Engineer: The site on this DUF1843 domain-containing protein from Hyphomicrobiales is helical, with greasy methionines and leucines lying among charged side chains. How does a nanobody cover the first kind while accommodating the second?

Target: MKKSQPVHPIVGTVSHATQTELQRLAMMMMQLDMAVAMAREKGLLEAQGTLELALAEARRARDRLLQ

Starting nanobody: QVQLVESGGGSVQAGGSLRLSCAASGNLNSDTMVGWFRQAPGKEREGVAALDLSVDMTYYADSVKGRFTVSLDNAKNTVYLQMNSLKPEDTALYYCAAMYWYSDGSSGSERHKSYWGQGTQVTVSA

Co-folded model of the target and the binder:
């Protein structure tokens, strides 16, 4: 199940300010993904793990903005 | 294991257009975000555009808004970057990357794996 919520009542959950914040979070996720790749290439396992957690947190923040 | 292959790079005069392709060997599904990145000589790699399939949204860096468009051909597992009104400062090696998200089965925590292409060169002459 992708969503359990009624879709129609979510009108107004994506304002212009929210779209701007979603834009910033997407760019942050892209930057974090680059950092994860660099950490992996360098064999920095602890740094890689920490960056992966940060990326997951950014994704959750995006999800909260879309509710 | 997913492989990404970029194509469509080349040389063009300023004001011209190019369309880059990022063909994925695996399905691009609703838990995938595909990003386009670029790296100009002597500069750090930067994010350019993204297609977030989980929420069906697109995002663009300020420097390319209104000129670049990202899209998906789901049947071909291919993401495109349409680049219009190209400028010499758009000259760079362009990469795609796909973030696949999944749940950790034991904890339910969200995790990802990313796959990167080798890049395709775009050169814009004055």
């Amino acid at each position: 199940m992708k969503k359990s919520q009624p879709v129609h009542p979510i009108v107004g959950t994506v304002s212009h300010a929210t779209q701007t914040e979603l834009q910033r979070l997407a760019m942050m996720m892209m930057q974090l993904d680059m950092a994860v790749a660099m950490a992996r290439e360098k064999g920095l396992l602890e740094a890689q793990g920490t960056l992966e957690l940060a990326l997951a947190e950014a994704r959750r923040a995006r999800d909260r903005l879309l509710q | 294991q997913v492989q990404l292959v970029e194509s469509g790079g080349g040389s063009v005069q300023a004001g011209g257009s190019l369309r880059l392709s990022c063909a994925a060997s695996g399905n691009l599904n609703s838990d995938t975000m595909v990003g386009w990145f670029r790296q100009a000589p002597g500069k750090e790699r930067e994010g350019v555009a993204a297609l977030d399939l989980s929420v069906d949204m697109t995002y663009y860096a300020d420097s390319v808004k209104g000129r670049f468009t990202v899209s998906l051909d789901n049947a071909k597992n291919t993401v495109y970057l349409q680049m219009n009104s190209l400028k010499p400062e758009d000259t760079a090696l362009y990469y795609c990357a796909a973030m696949y998200w999944y749940s950790d089965g034991s904890s339910g925590s969200e995790r990802h794996k990313s796959y990167w292409g080798q890049g395709t060169q775009v050169t814009v002459s004055a």

Analyst: The structures and binding effects here all come from computation, not measurement. Numbering is sequential along each chain, with no antibody scheme.

Engineer: Binder Ser54 in CDR2 hydrogen-bonds to target Arg62, and binder Tyr59 rests against target Leu22, Gln23 and Ala26. Does p.Ser54Trp with p.Tyr59His weaken binding?

Analyst: Yes, it is predicted to, so the start remains the running best. The tryptophan meets target His8 and Arg62 without the hydrogen bond, and the histidine trades target Leu22 for Met27. Added bulk may hurt, but the changes aren't separated.

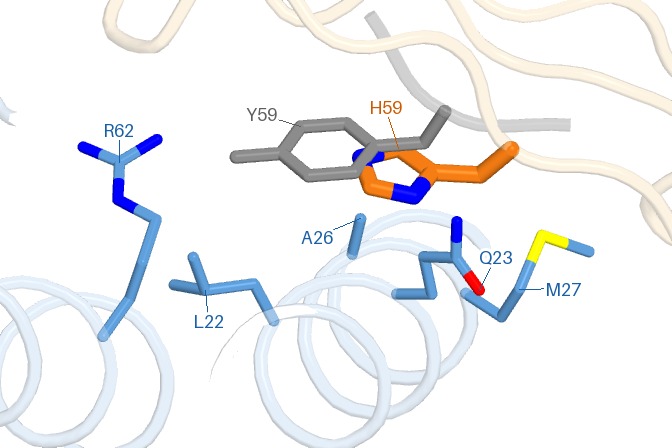
p.Tyr59His, with the old side chain gray, the new one orange, and target residues including Leu22, Gln23 and Met27 blue. Here and below, any dashes link polar atoms that lie close in one sampled model; the discussion ignores those that don't recur across predictions.

Engineer: Binder Asp52 forms a salt bridge with target Arg62. Verdict on p.Asp52Glu, with p.Tyr59Phe at that same tyrosine?

Analyst: Detrimental, by prediction. The glutamate keeps the bridge, while the phenylalanine lies against target Ala26, Met27 and Met30. These contacts don't reveal which change costs binding.

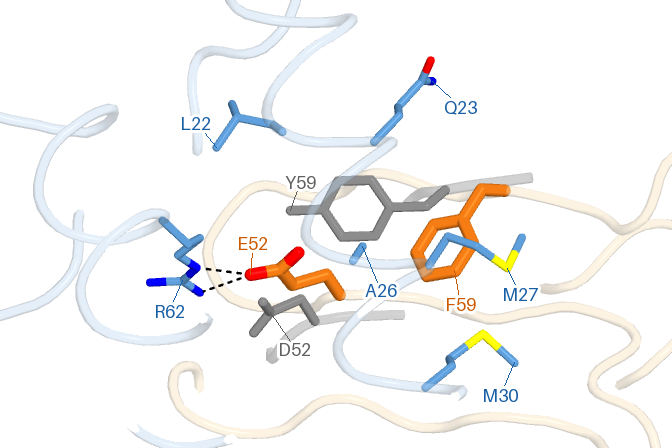
p.Tyr59Phe and p.Asp52Glu with target Ala26, Met27, Met30 and Arg62.

Engineer: Binder Ser30 in CDR1 has no stable contact. Is p.Ser30Trp worth it?

Analyst: Probably not; binding is predicted to fall. The ring reaches target Gln5 and Pro6, near the chain's beginning. Holding that possibly flexible stretch may cost more than it returns.

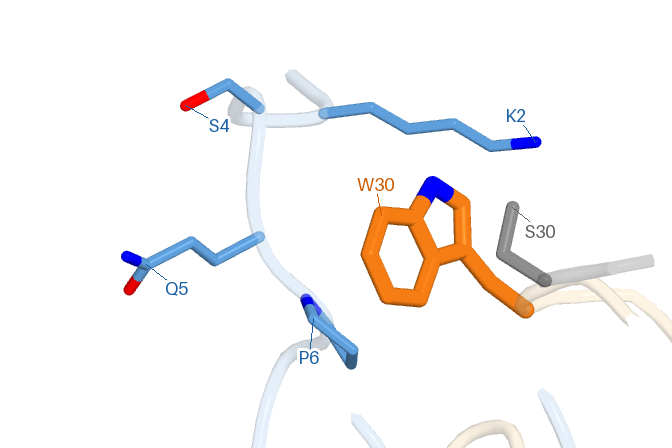
p.Ser30Trp near target Gln5 and Pro6.

Engineer: Binder Asp31 only grazes target Arg59, and binder Ser54 has its hydrogen bond to target Arg62. Do p.Asp31Asn and p.Ser54Gly give better affinity than the running best?

Analyst: Yes, better predicted affinity, and both carry forward. Each new residue just brushes the same arginine as before, while binder Glu110 gains packing against target Arg59. Glycine may let CDR2 settle more comfortably, though either change could be responsible.

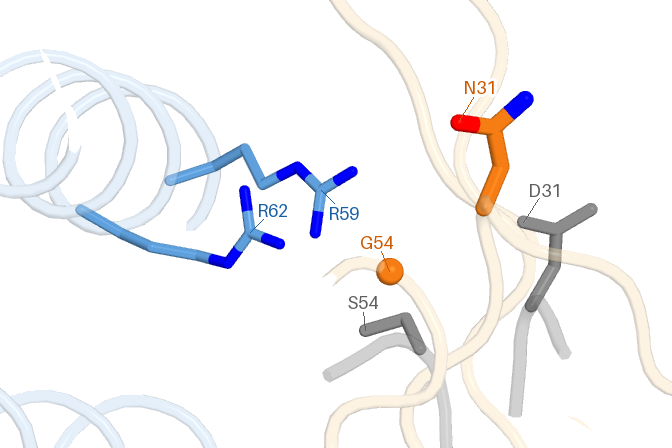
p.Ser54Gly and p.Asp31Asn with target Arg59 and Arg62.

Engineer: Binder His112 in CDR3 lies against target Glu52 and Leu55. True or false: p.His112Ala would boost affinity.

Analyst: True, computed affinity rises, making this the running best. Alanine still touches target Leu55. Binder Ser30 gains a backbone hydrogen bond and binder Asp52 a salt bridge, both to target Arg59, and binder Trp101 hydrogen-bonds to the backbone of target Leu55. The smaller side chain probably lets the loops seat better.

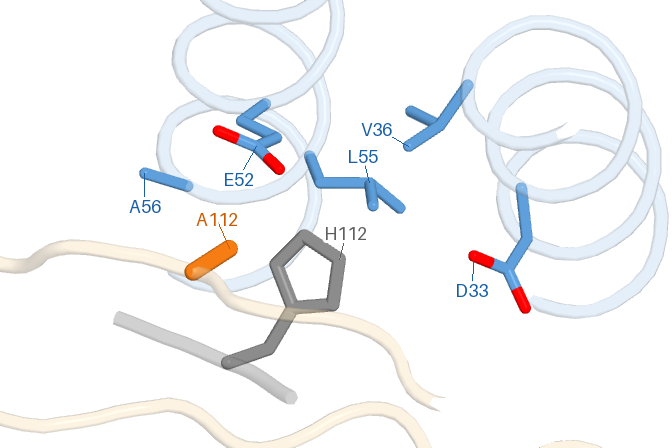
p.His112Ala beside target Glu52 and Leu55.

Engineer: Binder Lys113 now forms a salt bridge with target Glu52. Does p.Lys113Arg weaken binding?

Analyst: No, modelled binding looks unaffected, and lysine stays. The arginine finds no lasting partner, which suggests the bridge contributes little.

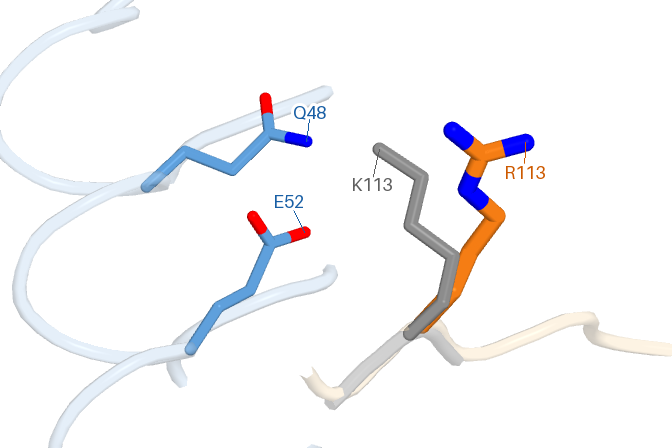
p.Lys113Arg with target Gln48 and Glu52.

Engineer: Binder Met99 touches target Met29, Asp33 and Leu55. Binder Trp101, besides its hydrogen bond, touches target Met29, Leu55 and Arg59. Verdict on p.Met99Ile and p.Trp101Phe, together with p.Lys113Arg?

Analyst: Beneficial, in the prediction, and all three join the running best. Isoleucine contacts target Asp33 and Leu55, phenylalanine covers target Leu55, Ala56 and Arg59, and arginine skims target Glu52. Since the arginine alone is neutral, the more compact hydrophobic pair plausibly fits better, though neither earns separate credit.

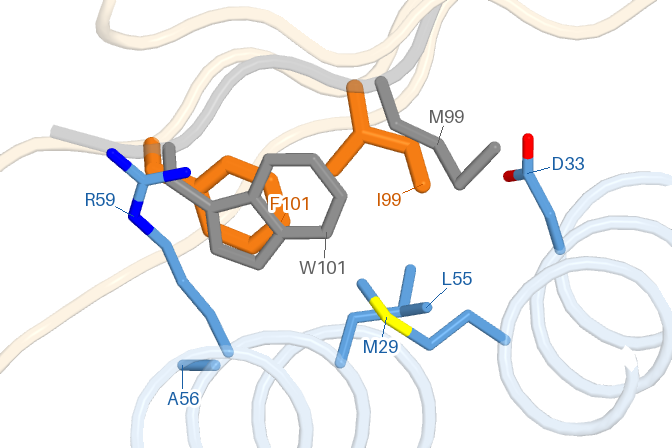
p.Trp101Phe and p.Met99Ile with target Asp33, Leu55, Ala56 and Arg59.

Engineer: Binder Tyr59 still sits on target Leu22, Gln23 and Ala26. Is p.Tyr59Thr worth making?

Analyst: Not for binding; no change is expected, so tyrosine stays. Threonine touches target Gln23, Ala26 and Met27. Binder Tyr60 loses its backbone hydrogen bond to target Gln23, as in the histidine and phenylalanine candidates, so that loss alone is unlikely to explain their decline.

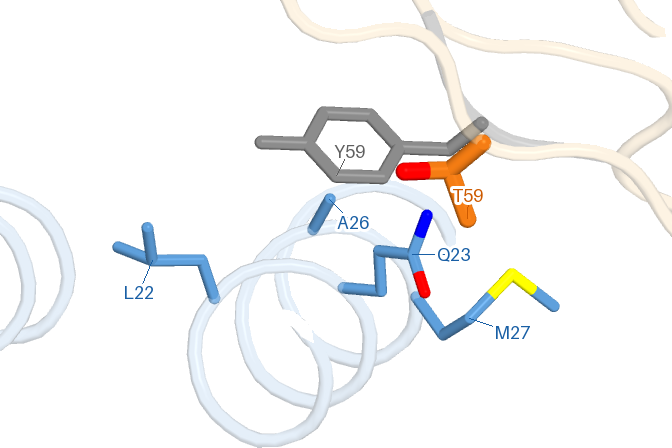
p.Tyr59Thr with target Leu22, Gln23, Ala26 and Met27.

Engineer: Binder Phe101 covers target Leu55, Ala56 and Arg59. Binder Ser114 hydrogen-bonds to target Asp33 and has a backbone hydrogen bond with target Glu52. Do p.Phe101Pro and p.Ser114Glu improve on the running best's affinity?

Analyst: No, predicted affinity is far poorer. The binder shifts, proline scarcely reaches target Arg59, and glutamate has no stable contact. Losing the aromatic ring and placing an acid near target acids could both hurt.

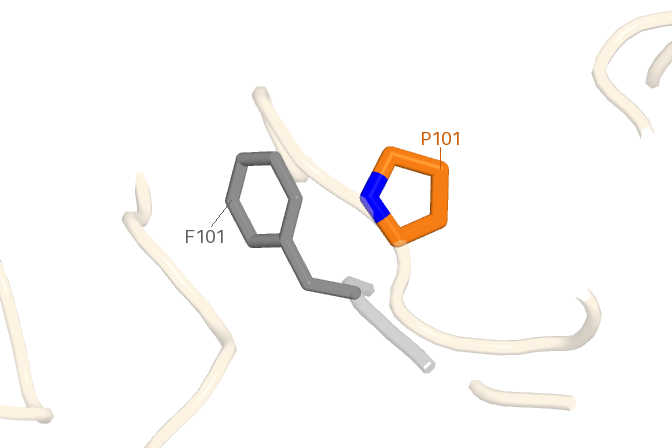
p.Phe101Pro, with the old binder laid onto the new pose.

Engineer: Binder Thr32 and Ser103 make no sustained contact with the target. True or false: p.Thr32Val with p.Ser103Tyr would boost affinity.

Analyst: False; computed affinity stays level, and neither is kept. Both replacements also stay off the target, which probably explains it.

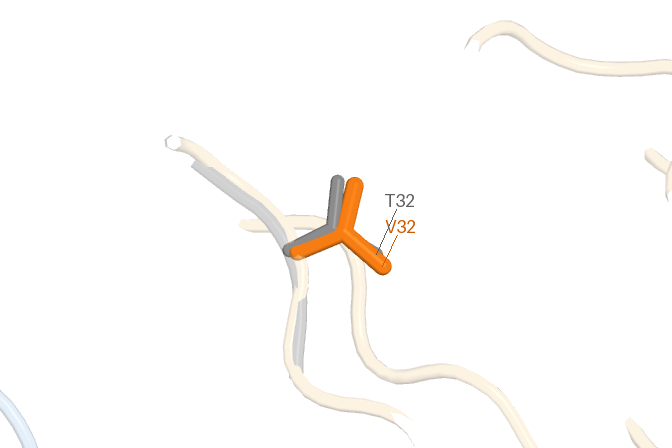
p.Thr32Val, with no target residue close enough to draw.

Engineer: Binder Ile99 contacts target Asp33 and Leu55, binder Arg113 skims target Glu52, and binder Ser114 bonds to both acids. Do p.Ile99Thr, p.Arg113Thr and p.Ser114Arg weaken binding?

Analyst: Yes, the predicted loss is large. No reliable binding arrangement emerges, so new contacts can't be read. A more polar residue at binder position 99 or crowding at 114 might be responsible.

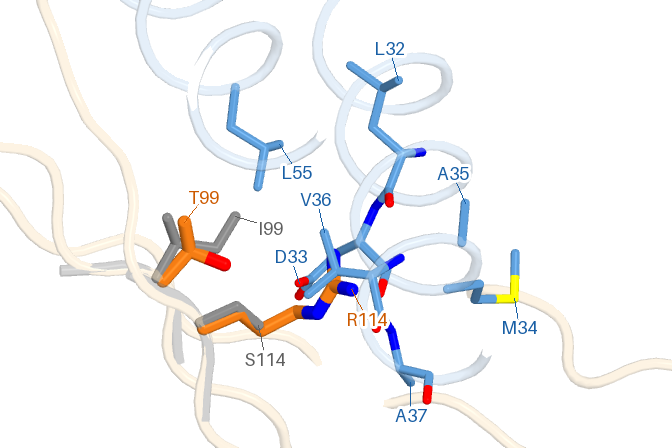
p.Ser114Arg and p.Ile99Thr laid onto the earlier design's pose, near target Asp33, Val36 and Leu55.

Engineer: Binder Gly54 brushes target Arg62, and binder Phe101 covers target Leu55, Ala56 and Arg59. Verdict on p.Gly54Ile with p.Phe101Tyr?

Analyst: Strongly detrimental, as modelled. The binder can't be placed with confidence. A branched residue may strain CDR2, or the added hydroxyl may suit the hydrophobic patch poorly.

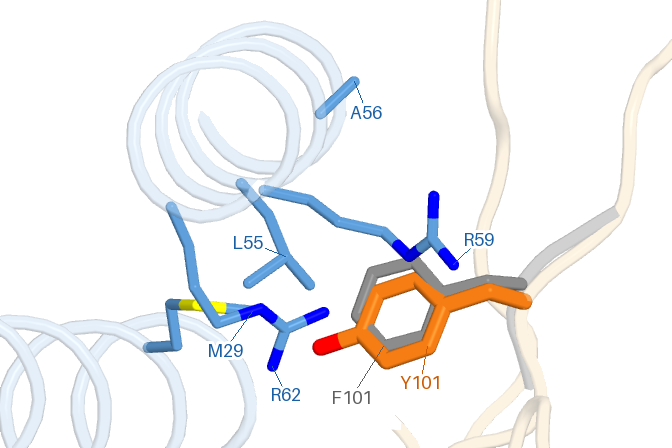
p.Phe101Tyr with target Met29, Leu55, Ala56 and Arg59.

Engineer: Binder Glu110 leans on target Ala56 and Arg60, while binder Ser114 bonds to target Asp33 and Glu52. Are p.Glu110Pro and p.Ser114Thr worth it?

Analyst: Probably not; weaker binding is expected. Proline keeps the same neighbours, and threonine still bonds to target Asp33, but the backbone bond with target Glu52 disappears. Either substitution might distort CDR3.

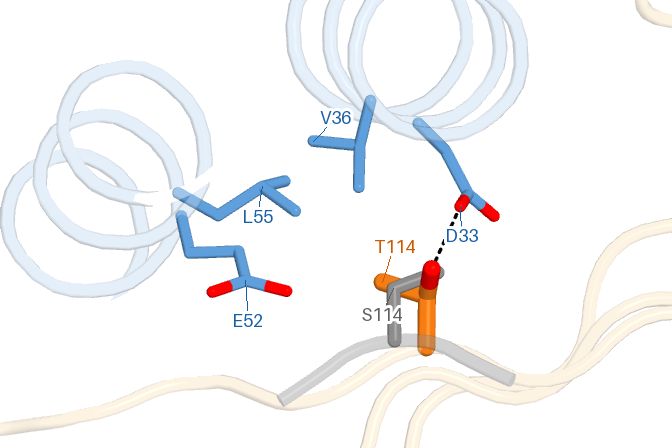
p.Ser114Thr with target Asp33, Val36 and Glu52.

Engineer: Binder Asn31 grazes target Arg59, binder Phe101 covers the patch around target Leu55, and binder Arg111 touches target Leu53. Do p.Asn31Tyr, p.Phe101Met and p.Arg111Asn give better affinity than the running best?

Analyst: No, much poorer predicted affinity. The binder moves: tyrosine brushes target Ser4, methionine lands on target Met29 and Arg62, and asparagine has no steady partner. Hydrogen bonds elsewhere vanish too. The phenyl ring may help hold the orientation, but this candidate doesn't isolate it.

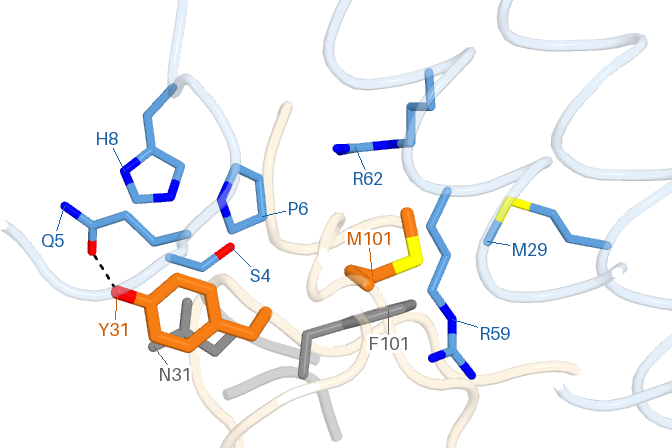
p.Phe101Met and p.Asn31Tyr near target Ser4, Met29 and Arg62, with the old binder laid onto the new pose.

Engineer: Binder Val55 contacts target Arg62 and Leu66, and binder Ile99 contacts target Asp33 and Leu55. True or false: p.Val55Leu with p.Ile99Gly would boost affinity.

Analyst: False; computed affinity drops sharply, with no dependable placement. Glycine probably leaves a hollow where isoleucine sits, although the larger leucine could contribute.

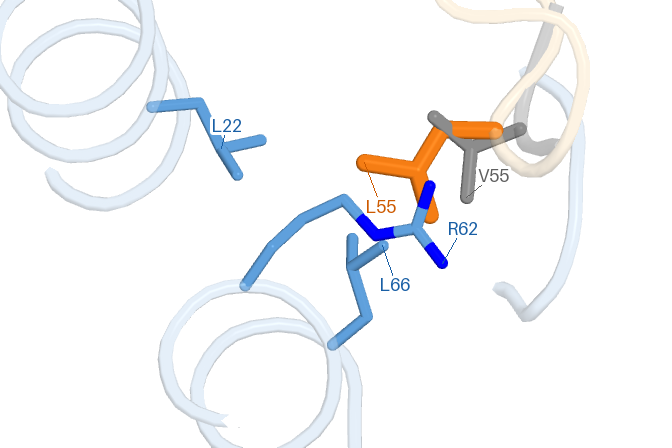
p.Val55Leu laid onto the earlier design's pose, with target Leu22, Arg62 and Leu66.

Engineer: Binder Asn31 and Arg113 lightly touch target Arg59 and Glu52 respectively, and binder Phe101 retains its patch. Do p.Asn31Asp, p.Phe101Tyr and p.Arg113Phe weaken binding?

Analyst: Yes, according to the prediction. Aspartate gains a salt bridge to target Arg59 and the new phenylalanine skims target Glu52, but tyrosine loses target Leu55 while keeping Ala56 and Arg59. That lost packing may outweigh the bridge.

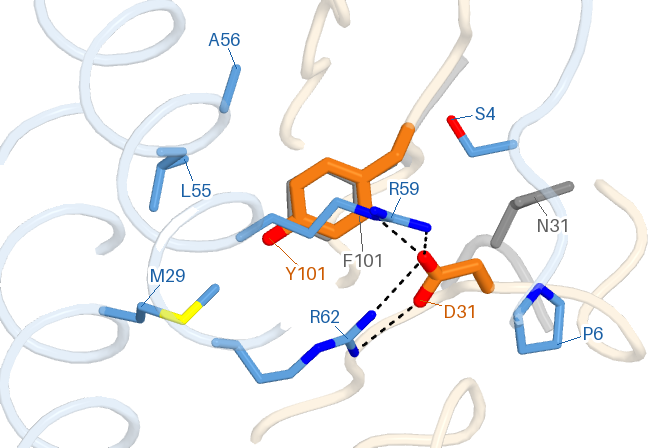
p.Phe101Tyr and p.Asn31Asp with target Leu55, Ala56 and Arg59.

Engineer: Binder Gly54 hardly reaches target Arg62. Verdict on p.Gly54Tyr alone?

Analyst: Detrimental, by prediction. Tyrosine lies against target Arg62, but binder Asp52 and Val55 lose their packing there. Bulk seems to displace useful neighbours, consistent with the poorer tryptophan and isoleucine candidates at this position.

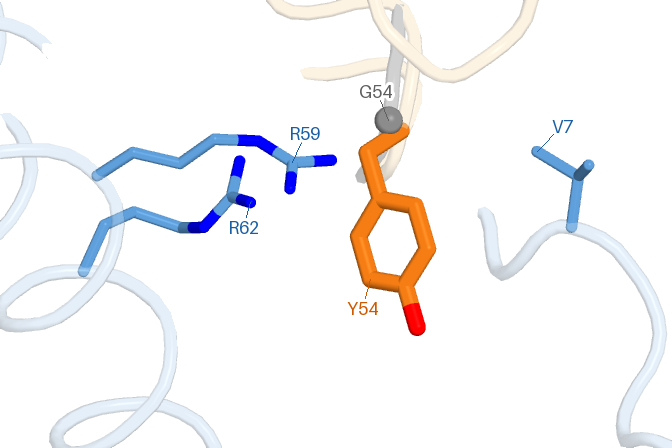
p.Gly54Tyr with target Val7, Arg59 and Arg62.

Engineer: Which design is best overall?

Analyst: The one carrying p.Asp31Asn, p.Ser54Gly, p.Met99Ile, p.Trp101Phe, p.His112Ala and p.Lys113Arg. It is predicted to bind far better than the start, with a confidently modelled interface.

Its sequence: QVQLVESGGGSVQAGGSLRLSCAASGNLNSNTMVGWFRQAPGKEREGVAALDLGVDMTYYADSVKGRFTVSLDNAKNTVYLQMNSLKPEDTALYYCAAIYFYSDGSSGSERARSYWGQGTQVTVSA

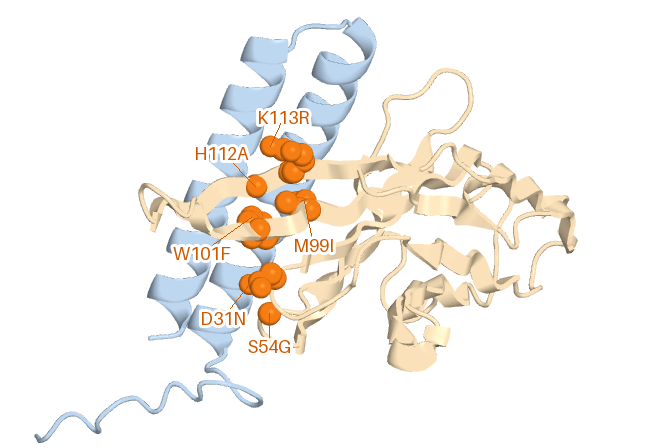
The whole final complex, with the target pale blue, the binder pale orange, and side chains that differ from the start as orange spheres.

Engineer: So what does this target want from a binder?

Analyst: The predictions favor compact hydrophobic side chains in CDR3: binder Ile99 and Phe101 around target Leu55, with the ring extending to target Ala56 and Arg59. They also favor a small alanine at binder position 112 and serine at 114, bonding to target Asp33 and Glu52. In CDR2, they favor glycine at 54, leaving binder Asp52 to pair with target Arg62 and binder Val55 to lie beside it. Binder Phe37 and Trp116, never varied, together cover target Met30, Met34 and Ala37, while binder position 59 tolerates threonine.

They argue against bulk at binder positions 30 and 54. With less certainty, because the changes come in combinations, they also disfavor glycine or threonine at binder position 99, replacing the phenylalanine at 101, and larger or charged residues at 114. An extra contact or salt bridge is no guarantee of better predicted binding here.